User: The target is UPF0234 protein CIG1485E_1561.

Target sequence: MADEHSFDISASVDLMEVKNAIETSKKEVGSRFDFKGLKAEIDLNEKDKTITLLSSSDSKIDALKDIVISKLIKRDIPPVAITELKRENASGANTKCTLKLNDTLDSNNAKKITKAIKDEKLKVNASIRGEEVRVTSKSIDELQAVIKLVKGLNLELPLSFRNLK

Starting minibinder: MSRRRIDDDELERHMRRFREAADQLARRTRNGSSADRMLVQYFQQRGERIMAAERRRRRRGGRRDVDNEAFEIFYDYLQILAESF

This is the structural model for those sequences.
């Protein structure tokens, strides 16, 4: 009888590496002349998995965000690992920006994956299992086609393909 | 802080500086790590998005919301990255 093969699709971020990137980001901000004497704060909330940026203008917020992203990249954390949730006015004519770590595969993205697989008519079974999508097939070639298809969706998540068996 | 508009000469100057910095970074990272190449790609894409947004605003005749300070901070950061390689 034909053997079945499977793998799981998920998203993940190494929180310790994020913490290290934030500490490096704070050091760079402290040494830069363009932030001297200005509000420029970067805070990681590990429980909420958010990064908060506080500065005096949208352009300075964008500069802080660029610093954070560059330090994440140096630790092999891609830019898709964070999403800007909101940007709002704060006291003292400051701007506050909240970034969320994209370390889970949410239901909307999981549905995009299963829909794309269904629309491509690949001979696989894809099911949403909590924060993962399980893909099964009798054919390894079909599973590899799924991986190629899903990577080609360019979802804004740090995708992981695990447990191939 | 008040936002400043940039004129056509300033925009062209920023675009030229961006292209020069991007070429320099690409040459310096050809043999670099995957992280170095990802940094270059990120900042190239960010610069292209800024330029595309500004061109859309000018085509519409609307006031630009991104000020000259944002362009200068961005290009100074690109120069620092290029010097690190």
């Amino acid at each position: 009888m034909a053997d079945e093969h499977s793998f799981d699709i998920s998203a993940s971020v190494d929180l310790m590496e994020v913490k290290n990137a934030i500490e490096t980001s704070k050091k760079e901000v402290g040494s830069r002349f363009d932030f001297k004497g200005l509000k420029a704060e970067i805070d990681l909330n590990e429980k909420d998995k958010t990064i908060t940026l506080l500065s005096s203008s949208d352009s300075k917020i964008d500069a802080l965000k660029d610093i954070v992203i560059s330090k994440l990249i140096k630790r092999d954390i891609p830019p898709v690992a964070i999403t800007e949730l909101k940007r709002e006015n704060a006291s003292g004519a400051n701007t506050k920006c909240t970034l969320k770590l994209n370390d889970t595969l949410d239901s909307n993205n999981a549905k995009k994956i299963t829909k794309a697989i269904k629309d491509e008519k690949l001979k696989v079974n894809a099911s949403i299992r909590g924060e993962e999508v399980r893909v099964t097939s009798k054919s390894i070639d079909e599973l590899q086609a799924v991986i190629k298809l899903v990577k080609g969706l360019n979802l804004e998540l740090p995708l992981s393909f695990r447990n191939l068996k | 802080m008040s936002r400043r508009r940039i004129d056509d000469d300033e925009l062209e100057r920023h675009m030229r500086r961006f292209r020069e910095a991007a070429d320099q970074l690409a040459r310096r990272t050809r043999n670099g790590s995957s992280a170095d190449r990802m940094l270059v790609q990120y900042f190239q894409q960010r610069g292209e998005r800024i330029m595309a947004a500004e061109r859309r605003r000018r085509r519409r005749g609307g006031r630009r919301d991104v000020d000259n300070e944002a362009f200068e901070i961005f290009y100074d950061y690109l120069q620092i990255l290029a010097e690190s390689f």

Model: All structures and binding effects here are predictions from evaluating modelled interfaces, not measurements.

User: What does A35R+E69A do to the binder?

Model: Predicted affinity is essentially unchanged, so the parent sequence stays. On helix 2, R35 keeps alanine's contact with target I73, adds a backbone hydrogen bond to target K74 and forms a salt bridge with target D76. On helix 3, A69 gives up the salt bridge to target K60. Gains and losses may cancel.

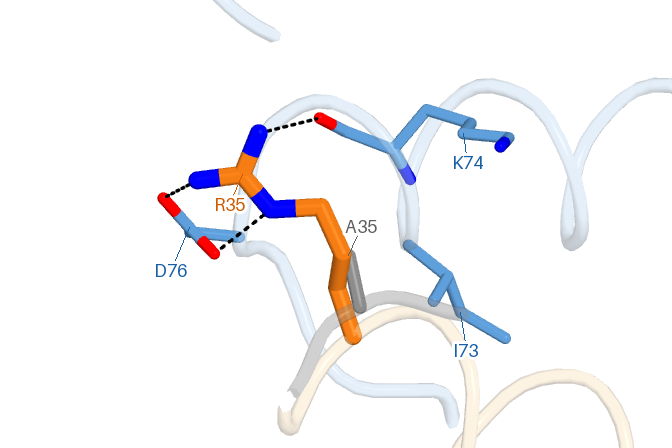
A35R beside target I73, K74 and D76, with the old side chain gray, the new one orange and target residues blue. Dashes in these pictures mark polar contacts in a single prediction; the description keeps to bonds found in a majority of the models.

User: What about E69H+Y77W?

Model: It is predicted to bind about as well as the parent and is not kept. H69 trades the salt bridge for contact with target D58 and S59. On helix 3, Y77 lies against target D66, I67 and S70, hydrogen bonding to S70, whereas W77 touches and hydrogen bonds to D66 alone. New polar contacts from binder E72 and D76 may compensate.

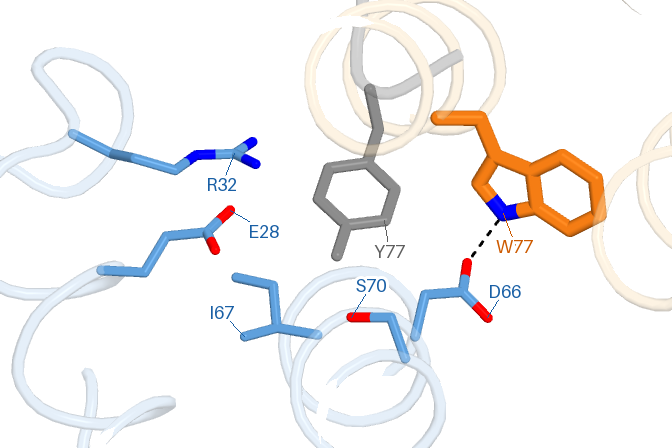
Y77W with target R32, D66, I67 and S70.

User: And L39Y+F43M?

Model: This variant is a far poorer predicted binder, with no reliable placement on the target. In the parent, both residues sit on helix 2, L39 against target S70, I73 and K74, and F43 against target D66 and S70. Tyrosine may be too bulky at 39, though methionine could also contribute.

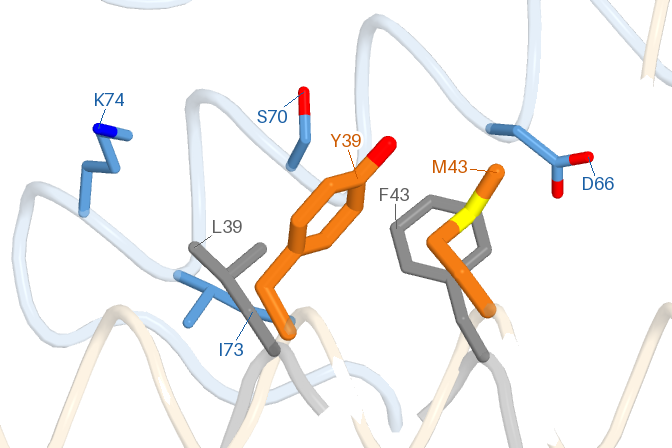
L39Y+F43M with target D66, S70, I73 and K74.

User: How does L39N+R46H fare?

Model: Predicted affinity decreases sharply, and the binding mode is uncertain. Asparagine puts a polar amide where leucine offers a nonpolar surface. Histidine, shorter and mostly neutral, is unlikely to replace the salt bridges from R46 on helix 2 to target D62 and D66.

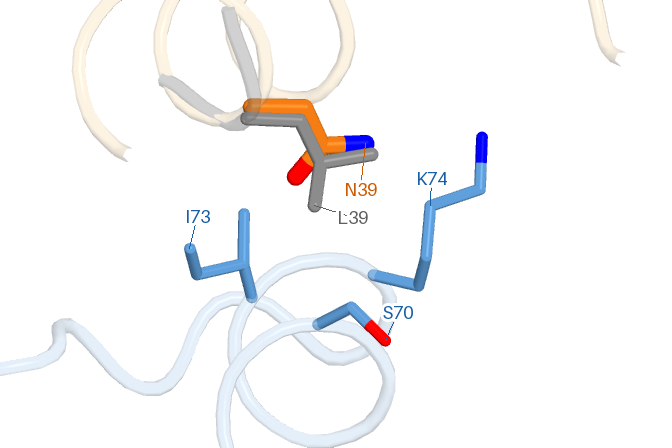
L39N, overlaid on the parent's pose, with target S70, I73 and K74.

User: What happens with L39V+Y42K?

Model: It is predicted to bind much worse, and no dependable complex emerges. The parent's Y42, on helix 2, hydrogen bonds to target D66 and rests against target I69, I73 and P79. Lysine probably covers that hydrophobic patch poorly, but the smaller valine is not tested separately.

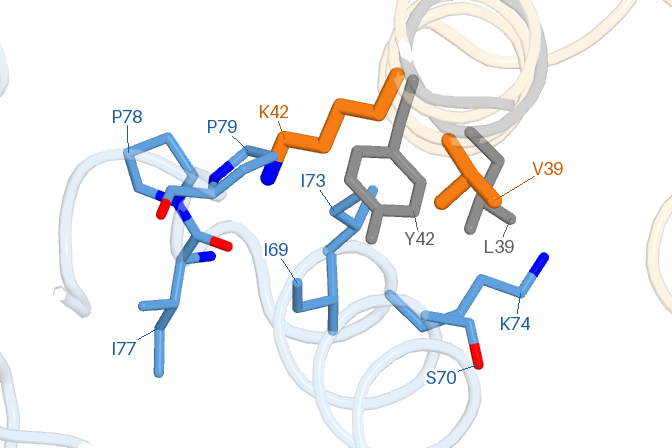
L39V+Y42K, overlaid on the parent's pose, with target I69, S70, I73 and P79.

User: And L39N+F43H?

Model: The pair is expected to reduce affinity greatly, leaving the pose unresolved. Two hydrophobic residues a helical turn apart become polar, which plausibly weakens the packing around target S70.

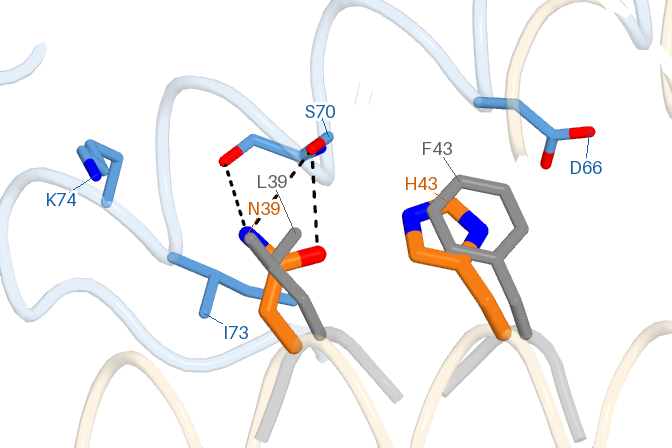
L39N+F43H with target D66, S70, I73 and K74.

User: What does A35Y+M38I do?

Model: It is predicted to diminish binding severely, with no trustworthy docking. In the parent's helix 2, A35 touches target I73, and M38 reaches target I73, P78 and P79. A rigid ring might crowd position 35, or branched isoleucine might lack methionine's reach.

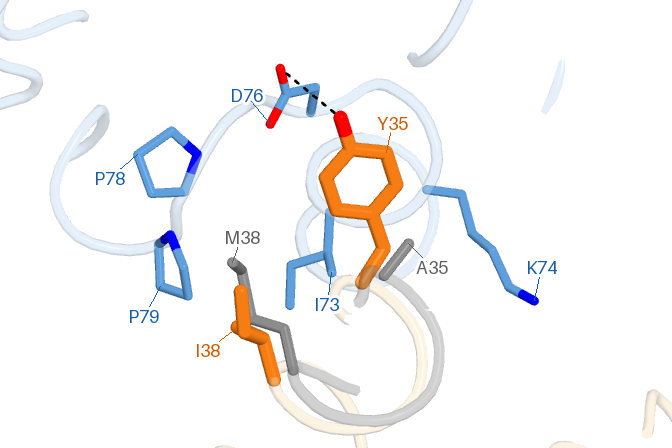
A35Y+M38I with target I73, K74, P78 and P79.

User: How about R3K+D36Q?

Model: Predicted affinity holds level, and the parent stays. Binder position 3, in a loop, makes no lasting contact either way. Q36 on helix 2 drops the salt bridge to target K74, suggesting that this bridge is dispensable.

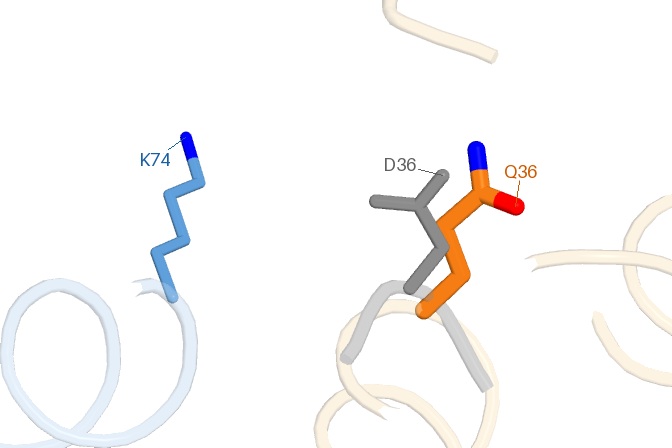
D36Q with target K74.

User: What about L39W+R46K?

Model: This is a much poorer predicted binder whose position on the target is unclear. Tryptophan may overfill leucine's site. Lysine keeps the positive charge, but may not engage target D62 and D66 as arginine's broader tip does.

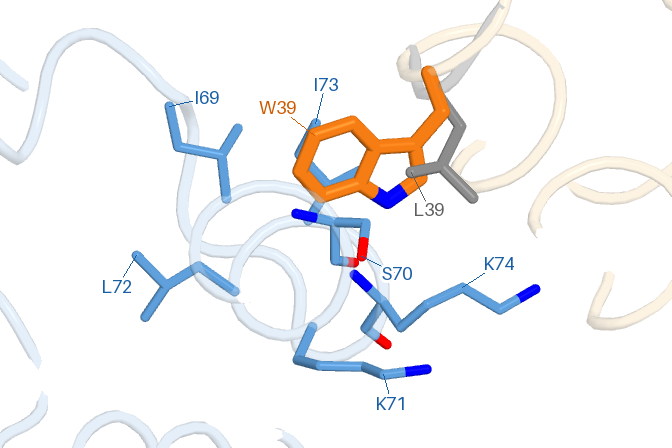
L39W, overlaid on the parent's pose, with target S70, I73 and K74.

User: And L39V+E69T?

Model: Predicted affinity decreases, though the variant still docks. V39 touches target I73 and K74 but misses S70, and T69 loses the salt bridge to target K60. Earlier variants lose that bridge without a net cost, so its loss may not be the whole explanation.

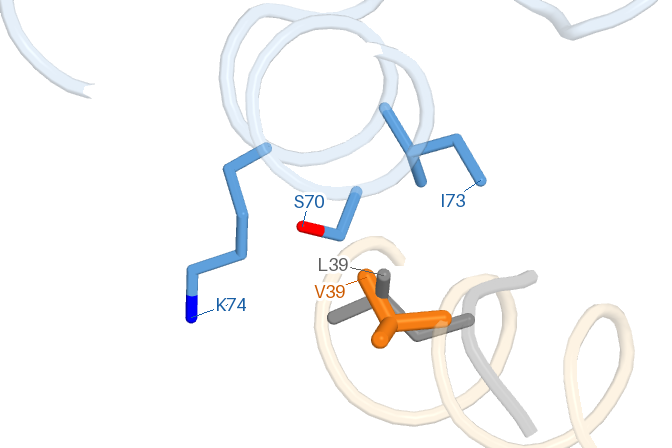
L39V with target S70, I73 and K74.

User: What comes of F43Y+Y77S?

Model: The pair is predicted to boost binding and becomes the parent sequence. Y43 retains phenylalanine's contacts with target D66 and S70. S77 gives up tyrosine's contacts and hydrogen bonds to target R32. Binder I80 now meets that arginine too, and binder E69 hydrogen bonds to target S57. The small serine may let helix 3 settle differently, although neither mutation is isolated.

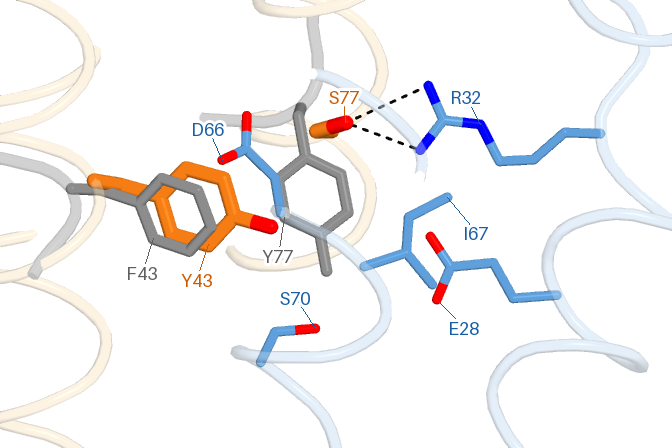
F43Y+Y77S with target R32, D66, I67 and S70.

User: How does D67Q+F74N compare?

Model: It is predicted to bind worse than the new parent. The binder's loop residue D67 only grazes target S59, and Q67 has no lasting contact. On helix 3, F74 brushes target D66, while N74 brushes target S59 and D62. Binder M38 loses target P79, and binder E69 loses its bond to S57, so the effect may be indirect.

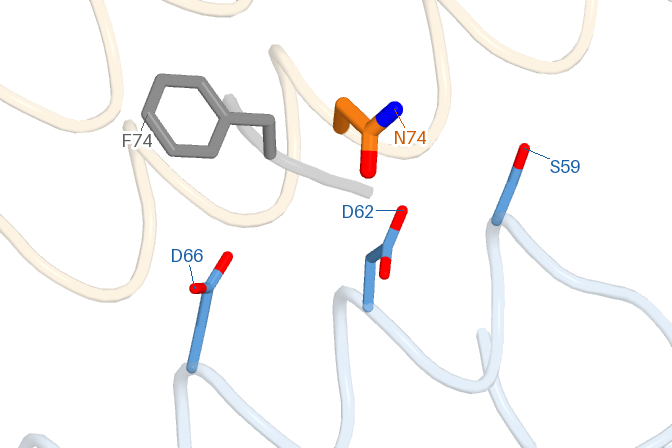
F74N with target S59, D62 and D66.

User: And D76E+S77M?

Model: This variant is expected to reduce affinity. On helix 3, E76 leaves a negative charge near target D34, just as aspartate does. M77 touches target A63 and D66, and binder Y43 gains a hydrogen bond to target S70, but these apparently do not make up for losing serine's bond to target R32.

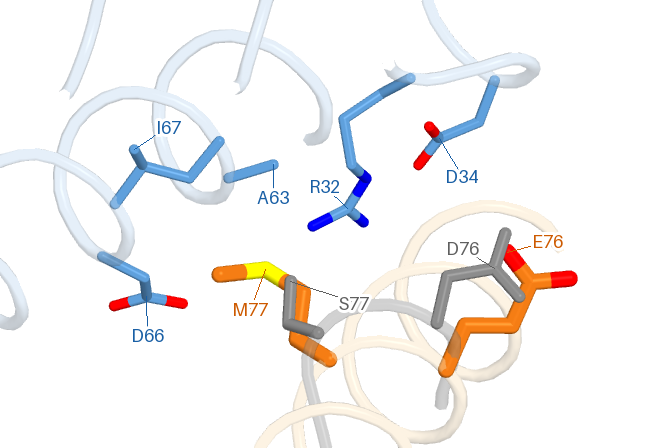
D76E+S77M with target R32, D34, A63 and D66.

User: What does I73V+F74Y do?

Model: Predicted affinity falls. On helix 3, V73 keeps isoleucine's contact with target A63 but loses a backbone hydrogen bond with target R32. Y74 no longer brushes target D66. A small shift of the helix could explain both changes.

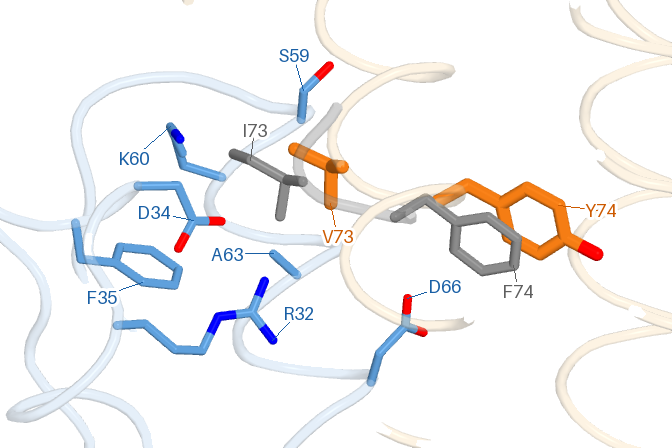
I73V+F74Y with target R32, A63 and D66.

User: What about R46Y+I73V?

Model: It is predicted to bind far worse, with no convincing pose. Tyrosine cannot reproduce the salt bridge from R46 to target D66. Since V73 still docks in the preceding variant, losing arginine is the likelier cause.

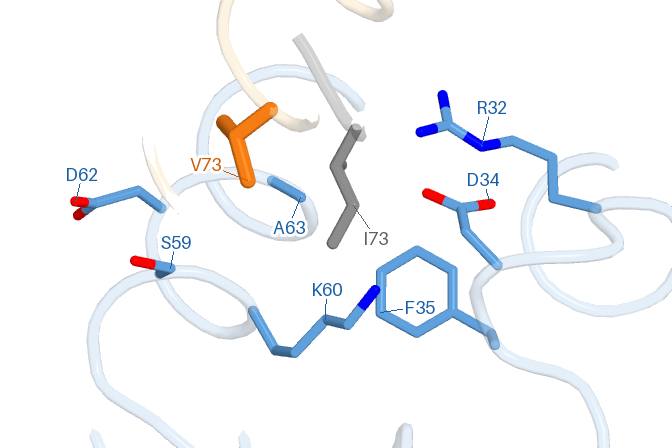
I73V with target R32, F35, K60 and A63.

User: And L39V+S84E?

Model: This is a better predicted binder and becomes the parent sequence. Here V39 keeps leucine's contacts with target S70, I73 and K74, although binder M38 loses target P78 and P79. On helix 3, S84 only skims target K74, whereas E84 forms a salt bridge with target K71, despite lying near the like-charged target E28. The bridge may drive the gain, given valine's poorer showing in earlier pairs, but the parent also differs.

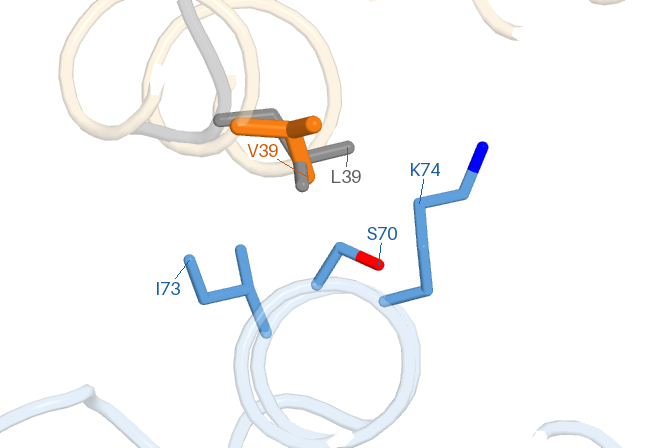
L39V with target S70, I73 and K74.

User: How does R55A+I80F fare?

Model: Predicted affinity increases, and both mutations are carried forward. Position 55 on helix 2 has no lasting target contact before or after. On helix 3, F80 extends isoleucine's contact with target R32 to target E28, while binder I73 gains target F35 and binder D76 gains target D34. A flat ring can lie along long charged side chains, making F80 the likelier contributor, though it is not tested alone.

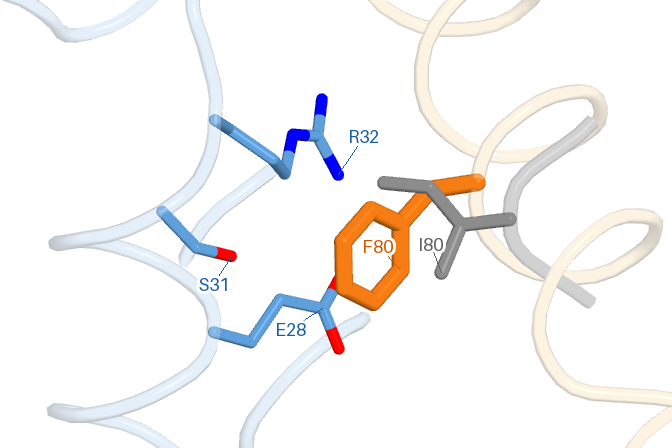
I80F with target E28, S31 and R32.

User: Which design is best overall?

Model: The one combining F43Y+Y77S, L39V+S84E and R55A+I80F. It is predicted to bind far better than the start, with a confidently modelled interface.

Its sequence is: MSRRRIDDDELERHMRRFREAADQLARRTRNGSSADRMVVQYYQQRGERIMAAEARRRRRGGRRDVDNEAFEIFYDSLQFLAEEF

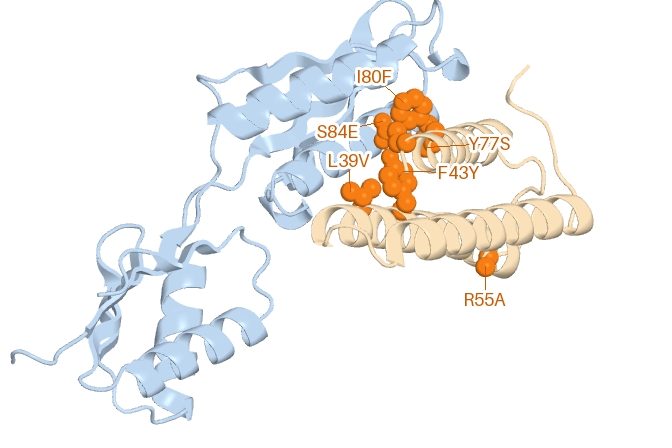
The final complex, with the target pale blue, the binder pale orange and side chains that differ from the start as orange spheres.

User: What does this target want from a binder?

Model: The predictions favor two helices with distinct jobs, although paired mutations make each preference an inference.

Helix 2 covers the target helix running from D66 to K74. It favors leucine or valine at binder position 39, beside M38, for the patch around target I73. Y42 offers a ring for target I69 and I73 and a hydroxyl for target D66, which also meets an aromatic residue at 43 and the positive charge of R46.

On helix 3, the predictions favor hydrophobic I73 against target F35 and A63, a small polar S77 and an aromatic F80 at target R32, and an acidic E84 facing target K71. The binder's salt bridges from D36 and E69 appear more negotiable.

They argue against large aromatic or polar residues at binder position 39, replacing Y42 or R46, and combining A35Y with M38I. Variants that alter binder I73 or F74, or put methionine at 77, are also predicted to bind worse.